# Reading the Interface: Minibinder Design Against Coatomer Subunit Zeta

The target is coatomer subunit zeta from Arabidopsis, possibly a single domain of it.

Target sequence: MILAVLFANSVGNVLIERFNGVPAEERLHWRSFLVKLGADNLKGVKNEELLVACHKSVYIVYTMLGDVSIFLVGKDEYDELALAETIYIITAAVKDVCGKPPTERVFLDKYGRICLCLDEIVWNGLLENTDKDRIKRLIRLKPPSEV

Starting minibinder, 94 residues: LVEEILRVFRGAVGDAPRFAELLGQMKSVIRDPNIARAFRSVQGDAAALIAQAEASDDPDERERLGRKQISLIRAFFNANPENGLLGDFLRAVN

Folding the sequences together gives this model.
Amino acid sequence: MILAVLFANSVGNVLIERFNGVPAEERLHWRSFLVKLGADNLKGVKNEELLVACHKSVYIVYTMLGDVSIFLVGKDEYDELALAETIYIITAAVKDVCGKPPTERVFLDKYGRICLCLDEIVWNGLLENTDKDRIKRLIRLKPPSEV
Amino acid sequence: LVEEILRVFRGAVGDAPRFAELLGQMKSVIRDPNIARAFRSVQGDAAALIAQAEASDDPDERERLGRKQISLIRAFFNANPENGLLGDFLRAVN
Repeated sequence: MILAVLFANSVGNVLIERFNGVPAEERLHWRSFLVKLGADNLKGVKNEELLVACHKSVYIVYTMLGDVSIFLVGKDEYDELALAETIYIITAAVKDVCGKPPTERVFLDKYGRICLCLDEIVWNGLLENTDKDRIKRLIRLKPPSEV
Repeated sequence: LVEEILRVFRGAVGDAPRFAELLGQMKSVIRDPNIARAFRSVQGDAAALIAQAEASDDPDERERLGRKQISLIRAFFNANPENGLLGDFLRAVN
């Protein structure tokens, strides 16, 4: 199960969080832990270079994309390899929505679309969609027809 | 607190004017410009989902689009769990 997906800005404020199978009382600790892990280790790291940590029986894979840090936490079948595959599906989708690795402002301008992408990629703690073109079709929004 | 907000929005799924009114009320209590920018994106995508749902004859597609509308609202509040927006919004609705 993917226990957590977290996006944070360059000062460590959370932009998006998703938890699955994590009790509500533990979420603040996880949030604080992940933000500190990123602050300690992501400075000077190349875009999309993956960092891996193991904490108790879970794997953490995290990276930078533009001004945004991205964290995945997985257990059981979601080891470092599965999480690495998942995070690259996510970064590809975010880059496609934003047109580039985002600044925080661009991320906020596309916030709704990014959330829709994330829900199609990871659903109930499971990787649902892996194909970039399918994800784009599933999130495509048509304007109302005037005809 | 988030679940109370979501219950209010769930009651408006399928009622586009009411859903839009709730979005307007939520926007009216946002003070931080960065939060307002994120919410504007959510509001635009919710409007597009509502329009798709109203154009669809398929009940399953309408239900799926309704769940996505709620997912947008949930995502917005999950990123801001400890701010006063929940209290301000609930007061505005009541």

Every structure and every binding outcome below is computed, not measured: the complexes are predicted, and binding is judged from how their interfaces score.

## 1. V42K/P81R

The first mutant combines V42K, in the binder's helix 3, with P81R, in a loop. Computed binding falls far below that of the starting design, which remains the running best. In the starting design, V42 rests against the target's Y111, while P81 only grazes the target's R31. The mutant's model is too uncertain to show where either new side chain goes. A likely factor is that lysine puts a charge where a small hydrophobic side chain met an aromatic ring, but the two replacements are not separated.

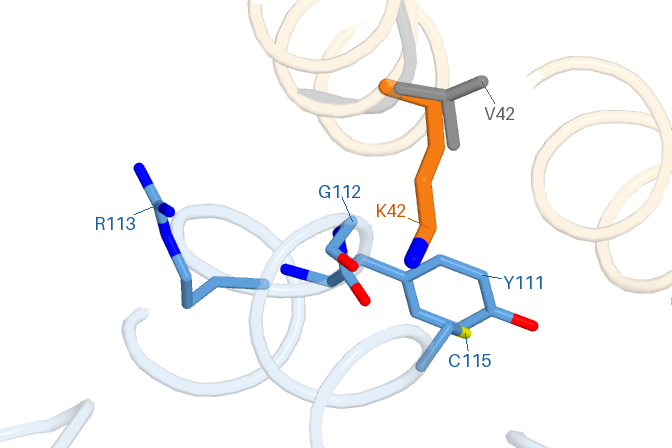
V42K beside target residues Y111, G112, R113 and C115, laid onto the earlier design's pose, with the old side chain gray, the new one orange and the target blue. Throughout, dashed lines are the polar contacts of just the one model drawn; the description keeps to bonds found in a majority of the models.

## 2. V42Q/K68F

This mutant pairs V42Q with K68F, in helix 4. Predicted affinity is much lower, so the running best stands. Before the change, V42 touches Y111, and K68 does several jobs: it lies against the target's L116, forms a salt bridge with E120 and hydrogen-bonds to the backbone of L138. The new contacts cannot be read with confidence. Phenylalanine has no charge with which to answer E120, which probably hurts, though V42Q may share the blame.

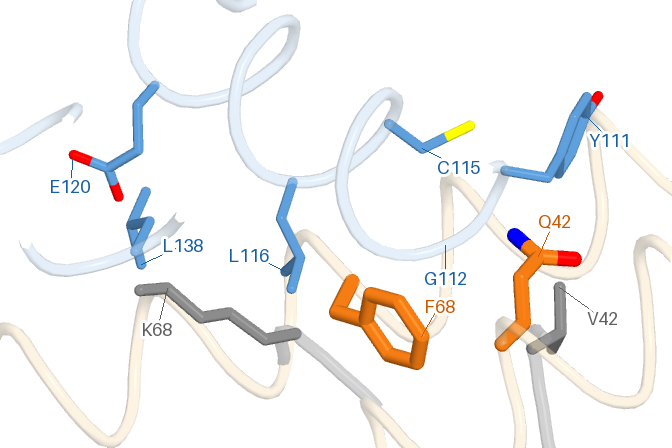
K68F and V42Q, drawn with target residues Y111, G112, C115, L116, E120 and L138.

## 3. N34D/N78D

Here two asparagines become aspartates: N34D in helix 3 and N78D in helix 4. The mutant scores about level with the running best and is not carried forward. D34 keeps N34's contact with the target's L108 but now sits near E104, another acid. D78 only brushes E17, which N78 had packed against. Elsewhere, the binder's L49 picks up a contact with L116. Perhaps the new acid-to-acid proximity and the gained contact offset each other; the model cannot settle it.

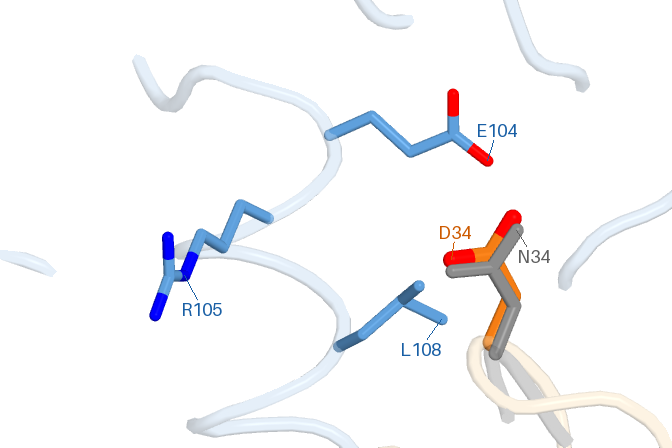
N34D near target residues E104, R105 and L108.

## 4. R37H/F76W

R37H changes helix 3 and F76W changes helix 4. The modelled interaction gets weaker, and the running best is kept. R37 begins with a salt bridge to the target's D109 and contacts with R105 and L108, despite the like charge of R105. F76 has only a marginal contact with Y111. Neither new side chain is placed reliably. Histidine is a less dependable positive charge than arginine, so a weakened pairing with D109 is a reasonable suspicion, not a demonstrated cause.

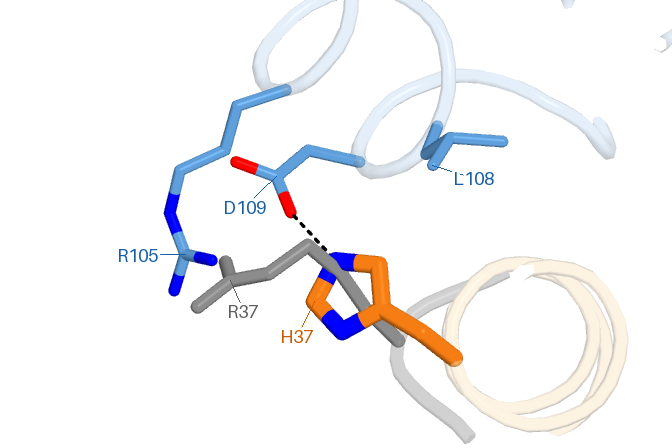
R37H facing target residues R105, L108 and D109.

## 5. A48I/L49K

Two neighbours in helix 3 change together, A48I and L49K. Computed binding goes down sharply, leaving the running best in place. Both original side chains lie against the target's L141, a hydrophobic contact. The mutant's own contacts are unresolved. Lysine brings a charge to a greasy spot and isoleucine brings extra bulk; either could be harmful, and this pair cannot say which.

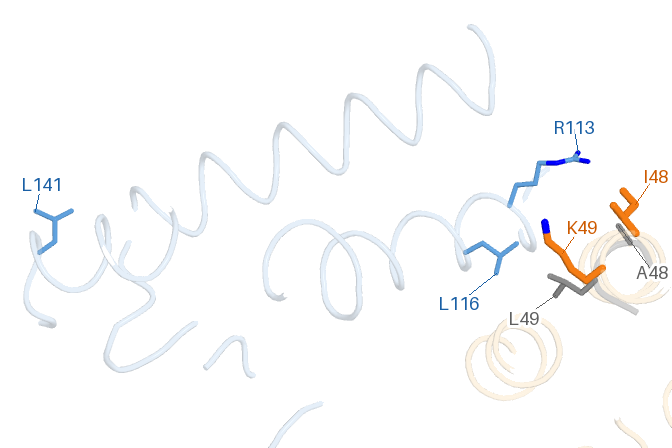
A48I and L49K, shown with target residues R113, L116 and L141.

## 6. S41E/Q52M

The next mutant carries S41E and Q52M, both in helix 3. Its predicted affinity is higher, and it becomes the running best. S41 had hydrogen-bonded to the backbone of the target's D109, Y111 and G112 and touched Y111. E41 gives that up and forms a salt bridge with K110 instead. M52 moves from Q52's contact with L141 to one with R137. The binder also shifts on the target: R64 gains a salt bridge with E120, while R37 loses its contacts with R105 and L108. The opposite charges of E41 and K110 plausibly help, but the gain belongs to the pair for now.

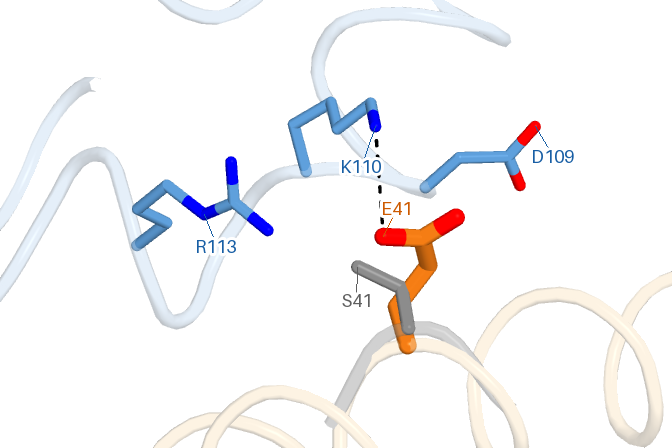
S41E with target residues D109, K110 and R113, the old binder laid onto the new pose.

## 7. R67A/S71V

Two helix 4 positions change: R67A and S71V. Computed binding goes up again, and this mutant is the new running best. Neither R67 nor A67 holds a steady contact with the target. S71 had only a faint contact with L116, whereas V71 packs against it, as expected of a hydrophobic side chain beside a leucine. Elsewhere, E61 gains a salt bridge with the target's R137, and R64 loses its own with E120. Which replacement brings the improvement remains open.

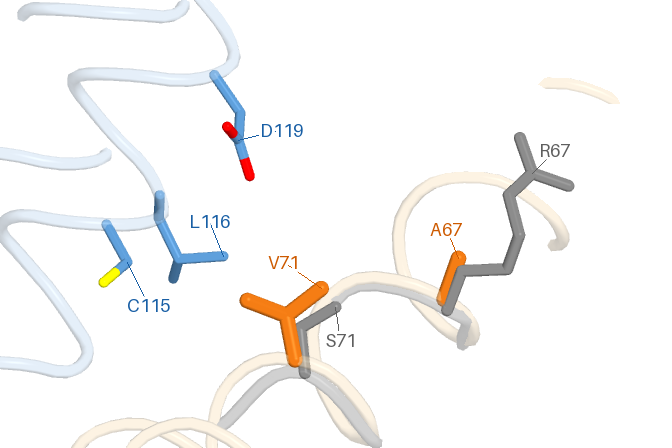
S71V and R67A near target residues C115, L116 and D119.

## 8. R40W/L72I

This mutant joins R40W in helix 3 to L72I in helix 4. It scores below the running best, which is retained. R40 had no steady contact, and W40 only skims the target's E146. At position 72, isoleucine touches the same residues as leucine did, G112 and L116. The listed contacts therefore do not explain the loss. Isoleucine's different shape may fit less well, but that is a guess.

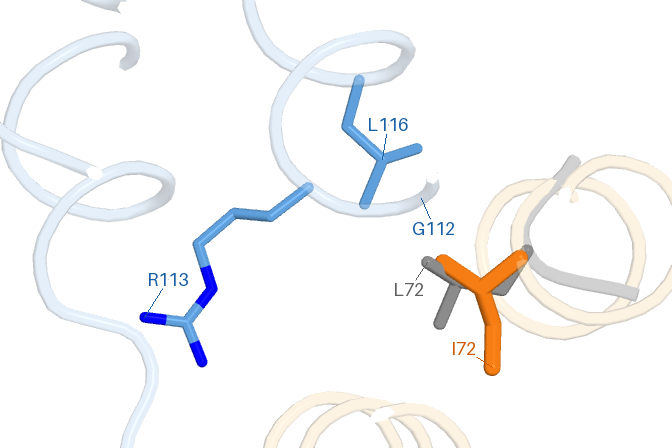
L72I against target residues G112, R113 and L116.

## 9. R37E/E41L

Both replacements, R37E and E41L, fall in helix 3. The modelled interaction weakens greatly, and the running best does not change. R37 loses its salt bridge with the target's D109, and E37 finds no steady partner. E41 loses its salt bridge with K110, leaving L41 merely resting on D109. A75 gains a contact with C115, evidently not enough to compensate. Losing two charge pairings at once is the likeliest reason, though their shares are unknown.

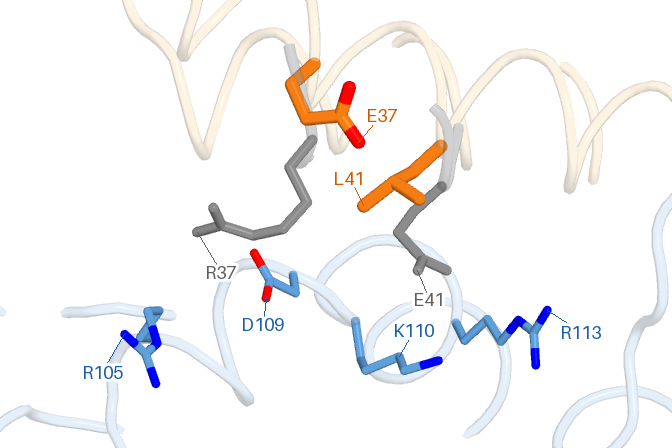
E41L and R37E, with target residues R105, D109, K110 and R113.

## 10. E41S

A single replacement, E41S, restores the original serine. Predicted affinity is lower, so E41 stays in the running best. S41 recovers its hydrogen bonds to the backbone of D109, Y111 and G112, and R37 regains contacts with R105 and L108. In exchange, the salt bridge with K110 disappears, along with M52's contact with R137 and D45's with L141. This mutant isolates position 41: in this setting glutamate is predicted to outdo serine, probably through its charge.

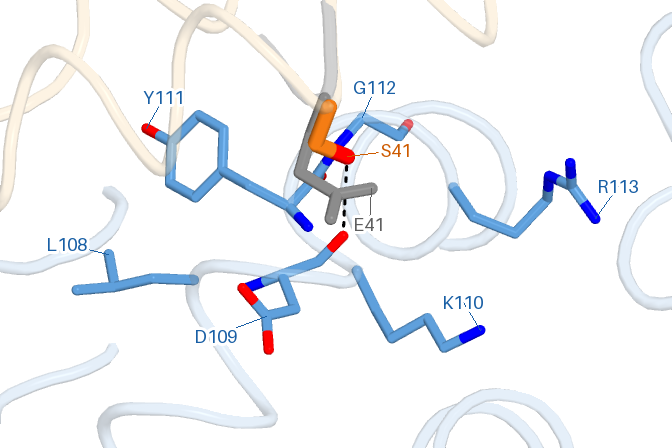
E41S among target residues L108, D109, K110, Y111, G112 and R113, the old binder laid onto the new pose.

## 11. R37K/L72G

R37K keeps the positive charge in helix 3, while L72G strips a side chain from helix 4. Computed binding drops a long way, and the running best holds. R37 had its salt bridge with D109, and L72 had packed on G112 and L116. The mutant's contacts are not confidently modelled. Glycine leaves nothing to cover L116, a probable cost; whether lysine could replace arginine on its own is not tested.

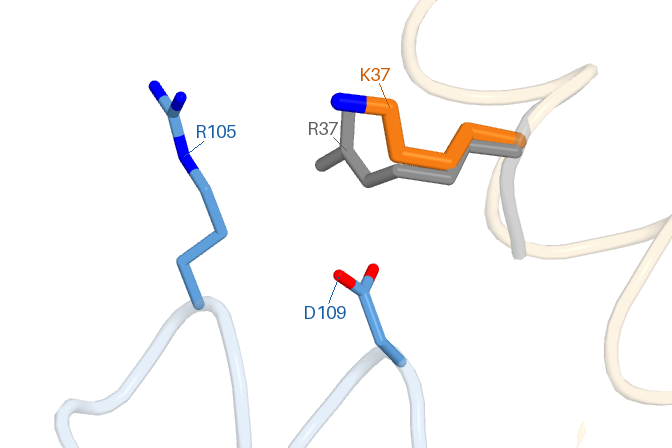
R37K near target residues R105 and D109, laid onto the earlier design's pose.

## 12. A75Y

Now one residue in helix 4 changes: A75Y. The mutant scores above the running best and replaces it. A75 had touched only the target's Y111. Y75 reaches Y111, G112 and C115, and hydrogen-bonds to R18 and D119. The neighbours V71 and L72 lose their contacts with L116. Tyrosine's large ring and polar hydroxyl offer both packing and hydrogen bonding, which likely outweighs that loss.

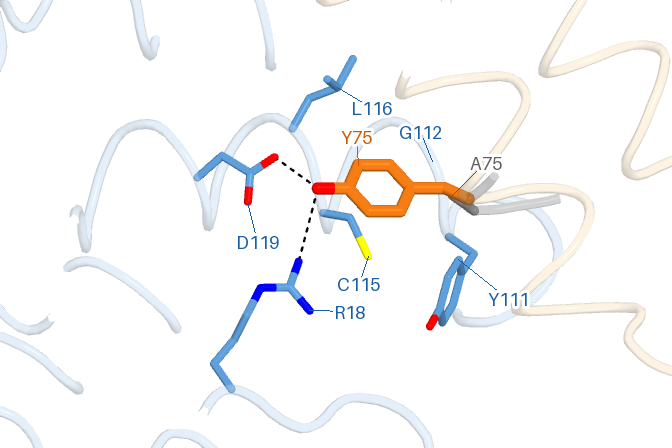
A75Y surrounded by target residues R18, Y111, G112, C115, L116 and D119.

## 13. R37Q/A51E

R37Q and A51E both alter helix 3. Predicted affinity is lower, and the running best is unchanged. Q37 barely reaches the target's D109, where R37 had a salt bridge. A51 had sat against P144, but E51 makes no steady contact. Glutamine is polar but uncharged, so it cannot replace the salt bridge; that probably contributes, alongside whatever A51E costs.

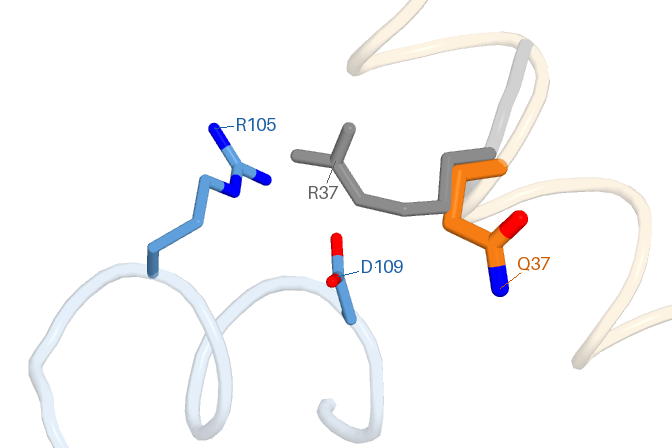
R37Q by target residues R105 and D109.

## 14. Y75D

Y75D swaps the tyrosine in helix 4 for an acid. The modelled interaction becomes far weaker, so Y75 remains. The tyrosine's contacts with Y111, G112 and C115 and its hydrogen bonds to R18 and D119 have no confidently modelled successors. Aspartate is small, lacks a ring and would bring negative charge towards D119, all plausible reasons for the drop.

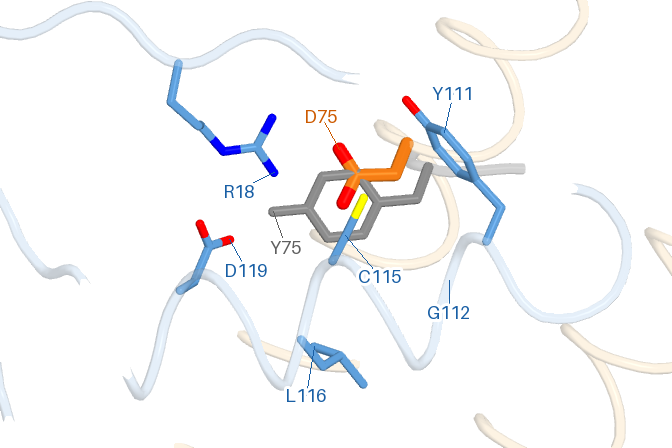
Y75D with target residues R18, Y111, G112, C115, L116 and D119.

## 15. R37Y

This time position 37 changes alone, as R37Y. Computed binding goes down, and the running best keeps its arginine. Y37 still packs against the target's D109 but loses the salt bridge, and Y75 gives up its contact with G112. With no second replacement to confuse matters, arginine is predicted to beat tyrosine here. The missing positive charge is the simplest explanation.

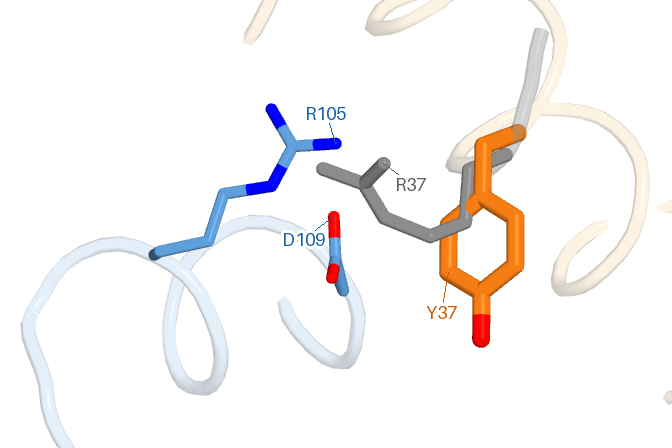
R37Y next to target residues R105 and D109.

## 16. V71S

V71S returns serine to helix 4. Predicted affinity is higher, and the mutant becomes the running best. The direct contacts are slight either way: V71 grazes L116 and D119, and S71 grazes L116. The clearer change is next door, where L72 packs on L116 again. Serine's smaller size may make room for that. Valine arrived in a mutant that improved, but before Y75 was present and together with R67A, so the two results need not conflict.

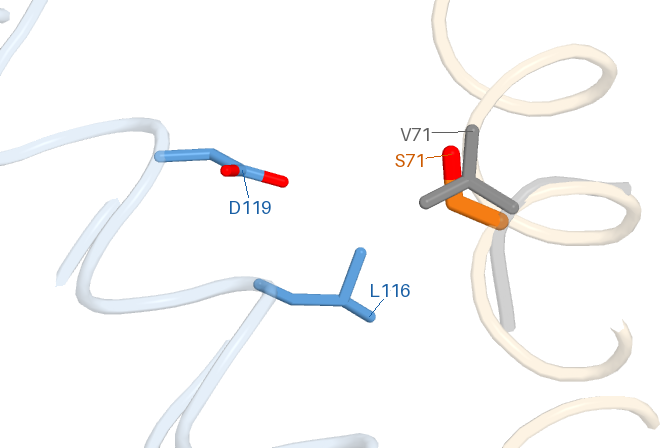
V71S close to target residues L116 and D119.

## 17. A48Q/R64L

A48Q in helix 3 comes with R64L in helix 4. The mutant scores far below the running best and is dropped. Q48 hydrogen-bonds to the target's R113 and keeps the contact with K142, but loses L141. L64 makes no steady contact; R64 had sat near the like-charged R134. The pose shifts, costing E41's packing on K110 and moving M52 from R137 to L141. One new hydrogen bond evidently does not make up for the disruption, perhaps because glutamine is too bulky for alanine's place.

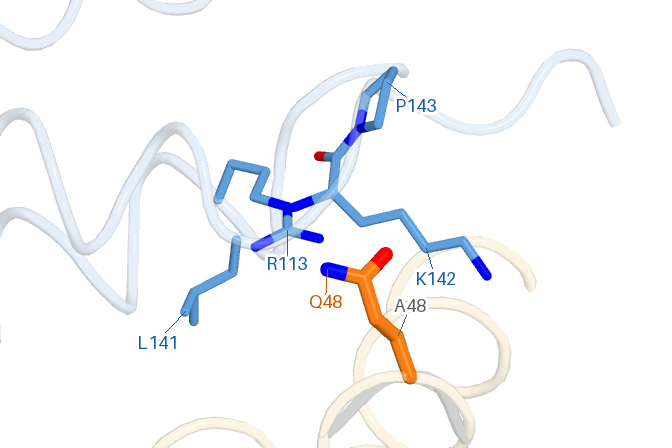
A48Q with target residues R113, L141, K142 and P143, the old binder laid onto the new pose.

## 18. R37A/D45Y

The last mutant combines R37A and D45Y, both in helix 3. Computed binding falls steeply, and the running best survives. Y45 gains many contacts, touching G112, R113, L116, L141 and P143, with hydrogen bonds to R113 and the backbone of L141. Yet the pose shifts, and salt bridges vanish: R37 with D109, D45 with R113, E41 with K110 and E61 with R137. Lost charge pairing probably outweighs the added contact, though the two replacements cannot be separated.

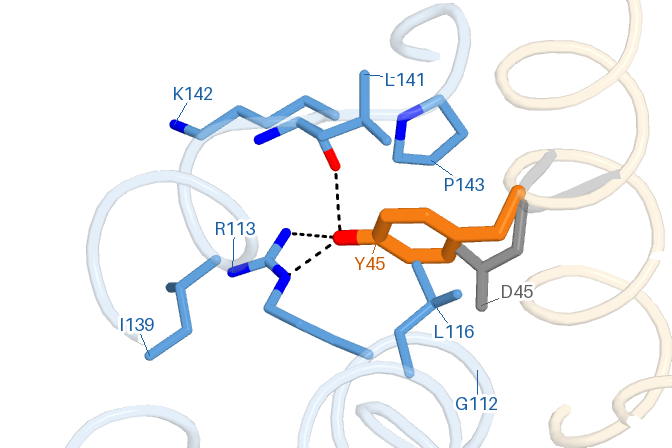
D45Y among target residues G112, R113, L116, I139, L141, K142 and P143, the old binder laid onto the new pose.

## What this target wants from a binder

The overall best is the V71S mutant, predicted to bind far better than the starting design. It differs from the start by S41E, Q52M, R67A and A75Y.

Final sequence: LVEEILRVFRGAVGDAPRFAELLGQMKSVIRDPNIARAFREVQGDAAALIAMAEASDDPDERERLGAKQISLIRYFFNANPENGLLGDFLRAVN

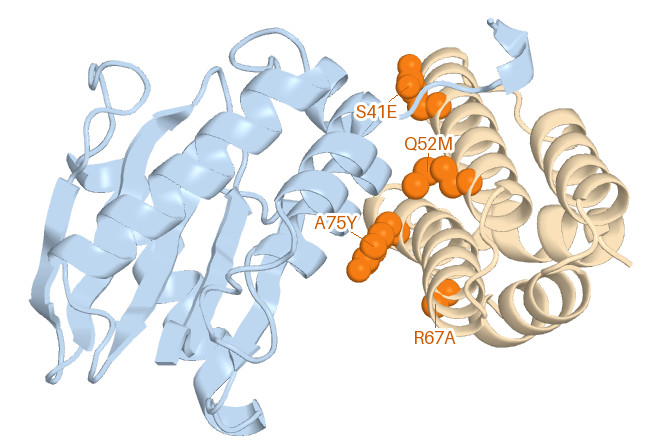
The whole final complex, with the target pale blue, the binder pale orange and the side chains that differ from the start as orange spheres.

The predictions favor a binder that matches charge along helix 3 and covers a mixed hydrophobic and polar patch with helix 4. Position 37 wants arginine, opposite D109: every replacement tried there lowers the score, although only R37Y is tested alone. Position 41 favors glutamate, facing K110, over serine. D45 pairs with R113 and is worth keeping, though its one replacement came with R37A.

In helix 4, position 75 wants tyrosine, which is predicted to beat both alanine and aspartate in single replacements. Beside it, serine at 71 suits the tyrosine better than valine does. L72, which covers L116, and K68, which pairs with E120, also look best left alone, with the doubt that their replacements were always paired with others.

Small hydrophobic residues seem to suit positions 42 and 48, near Y111 and L141; polar replacements at 42 and larger ones at 48 appear only in mutants that score far lower, never alone. What to avoid, then, is breaking salt bridges, placing charge against hydrophobic target residues, and trusting new contacts that come with a shifted pose.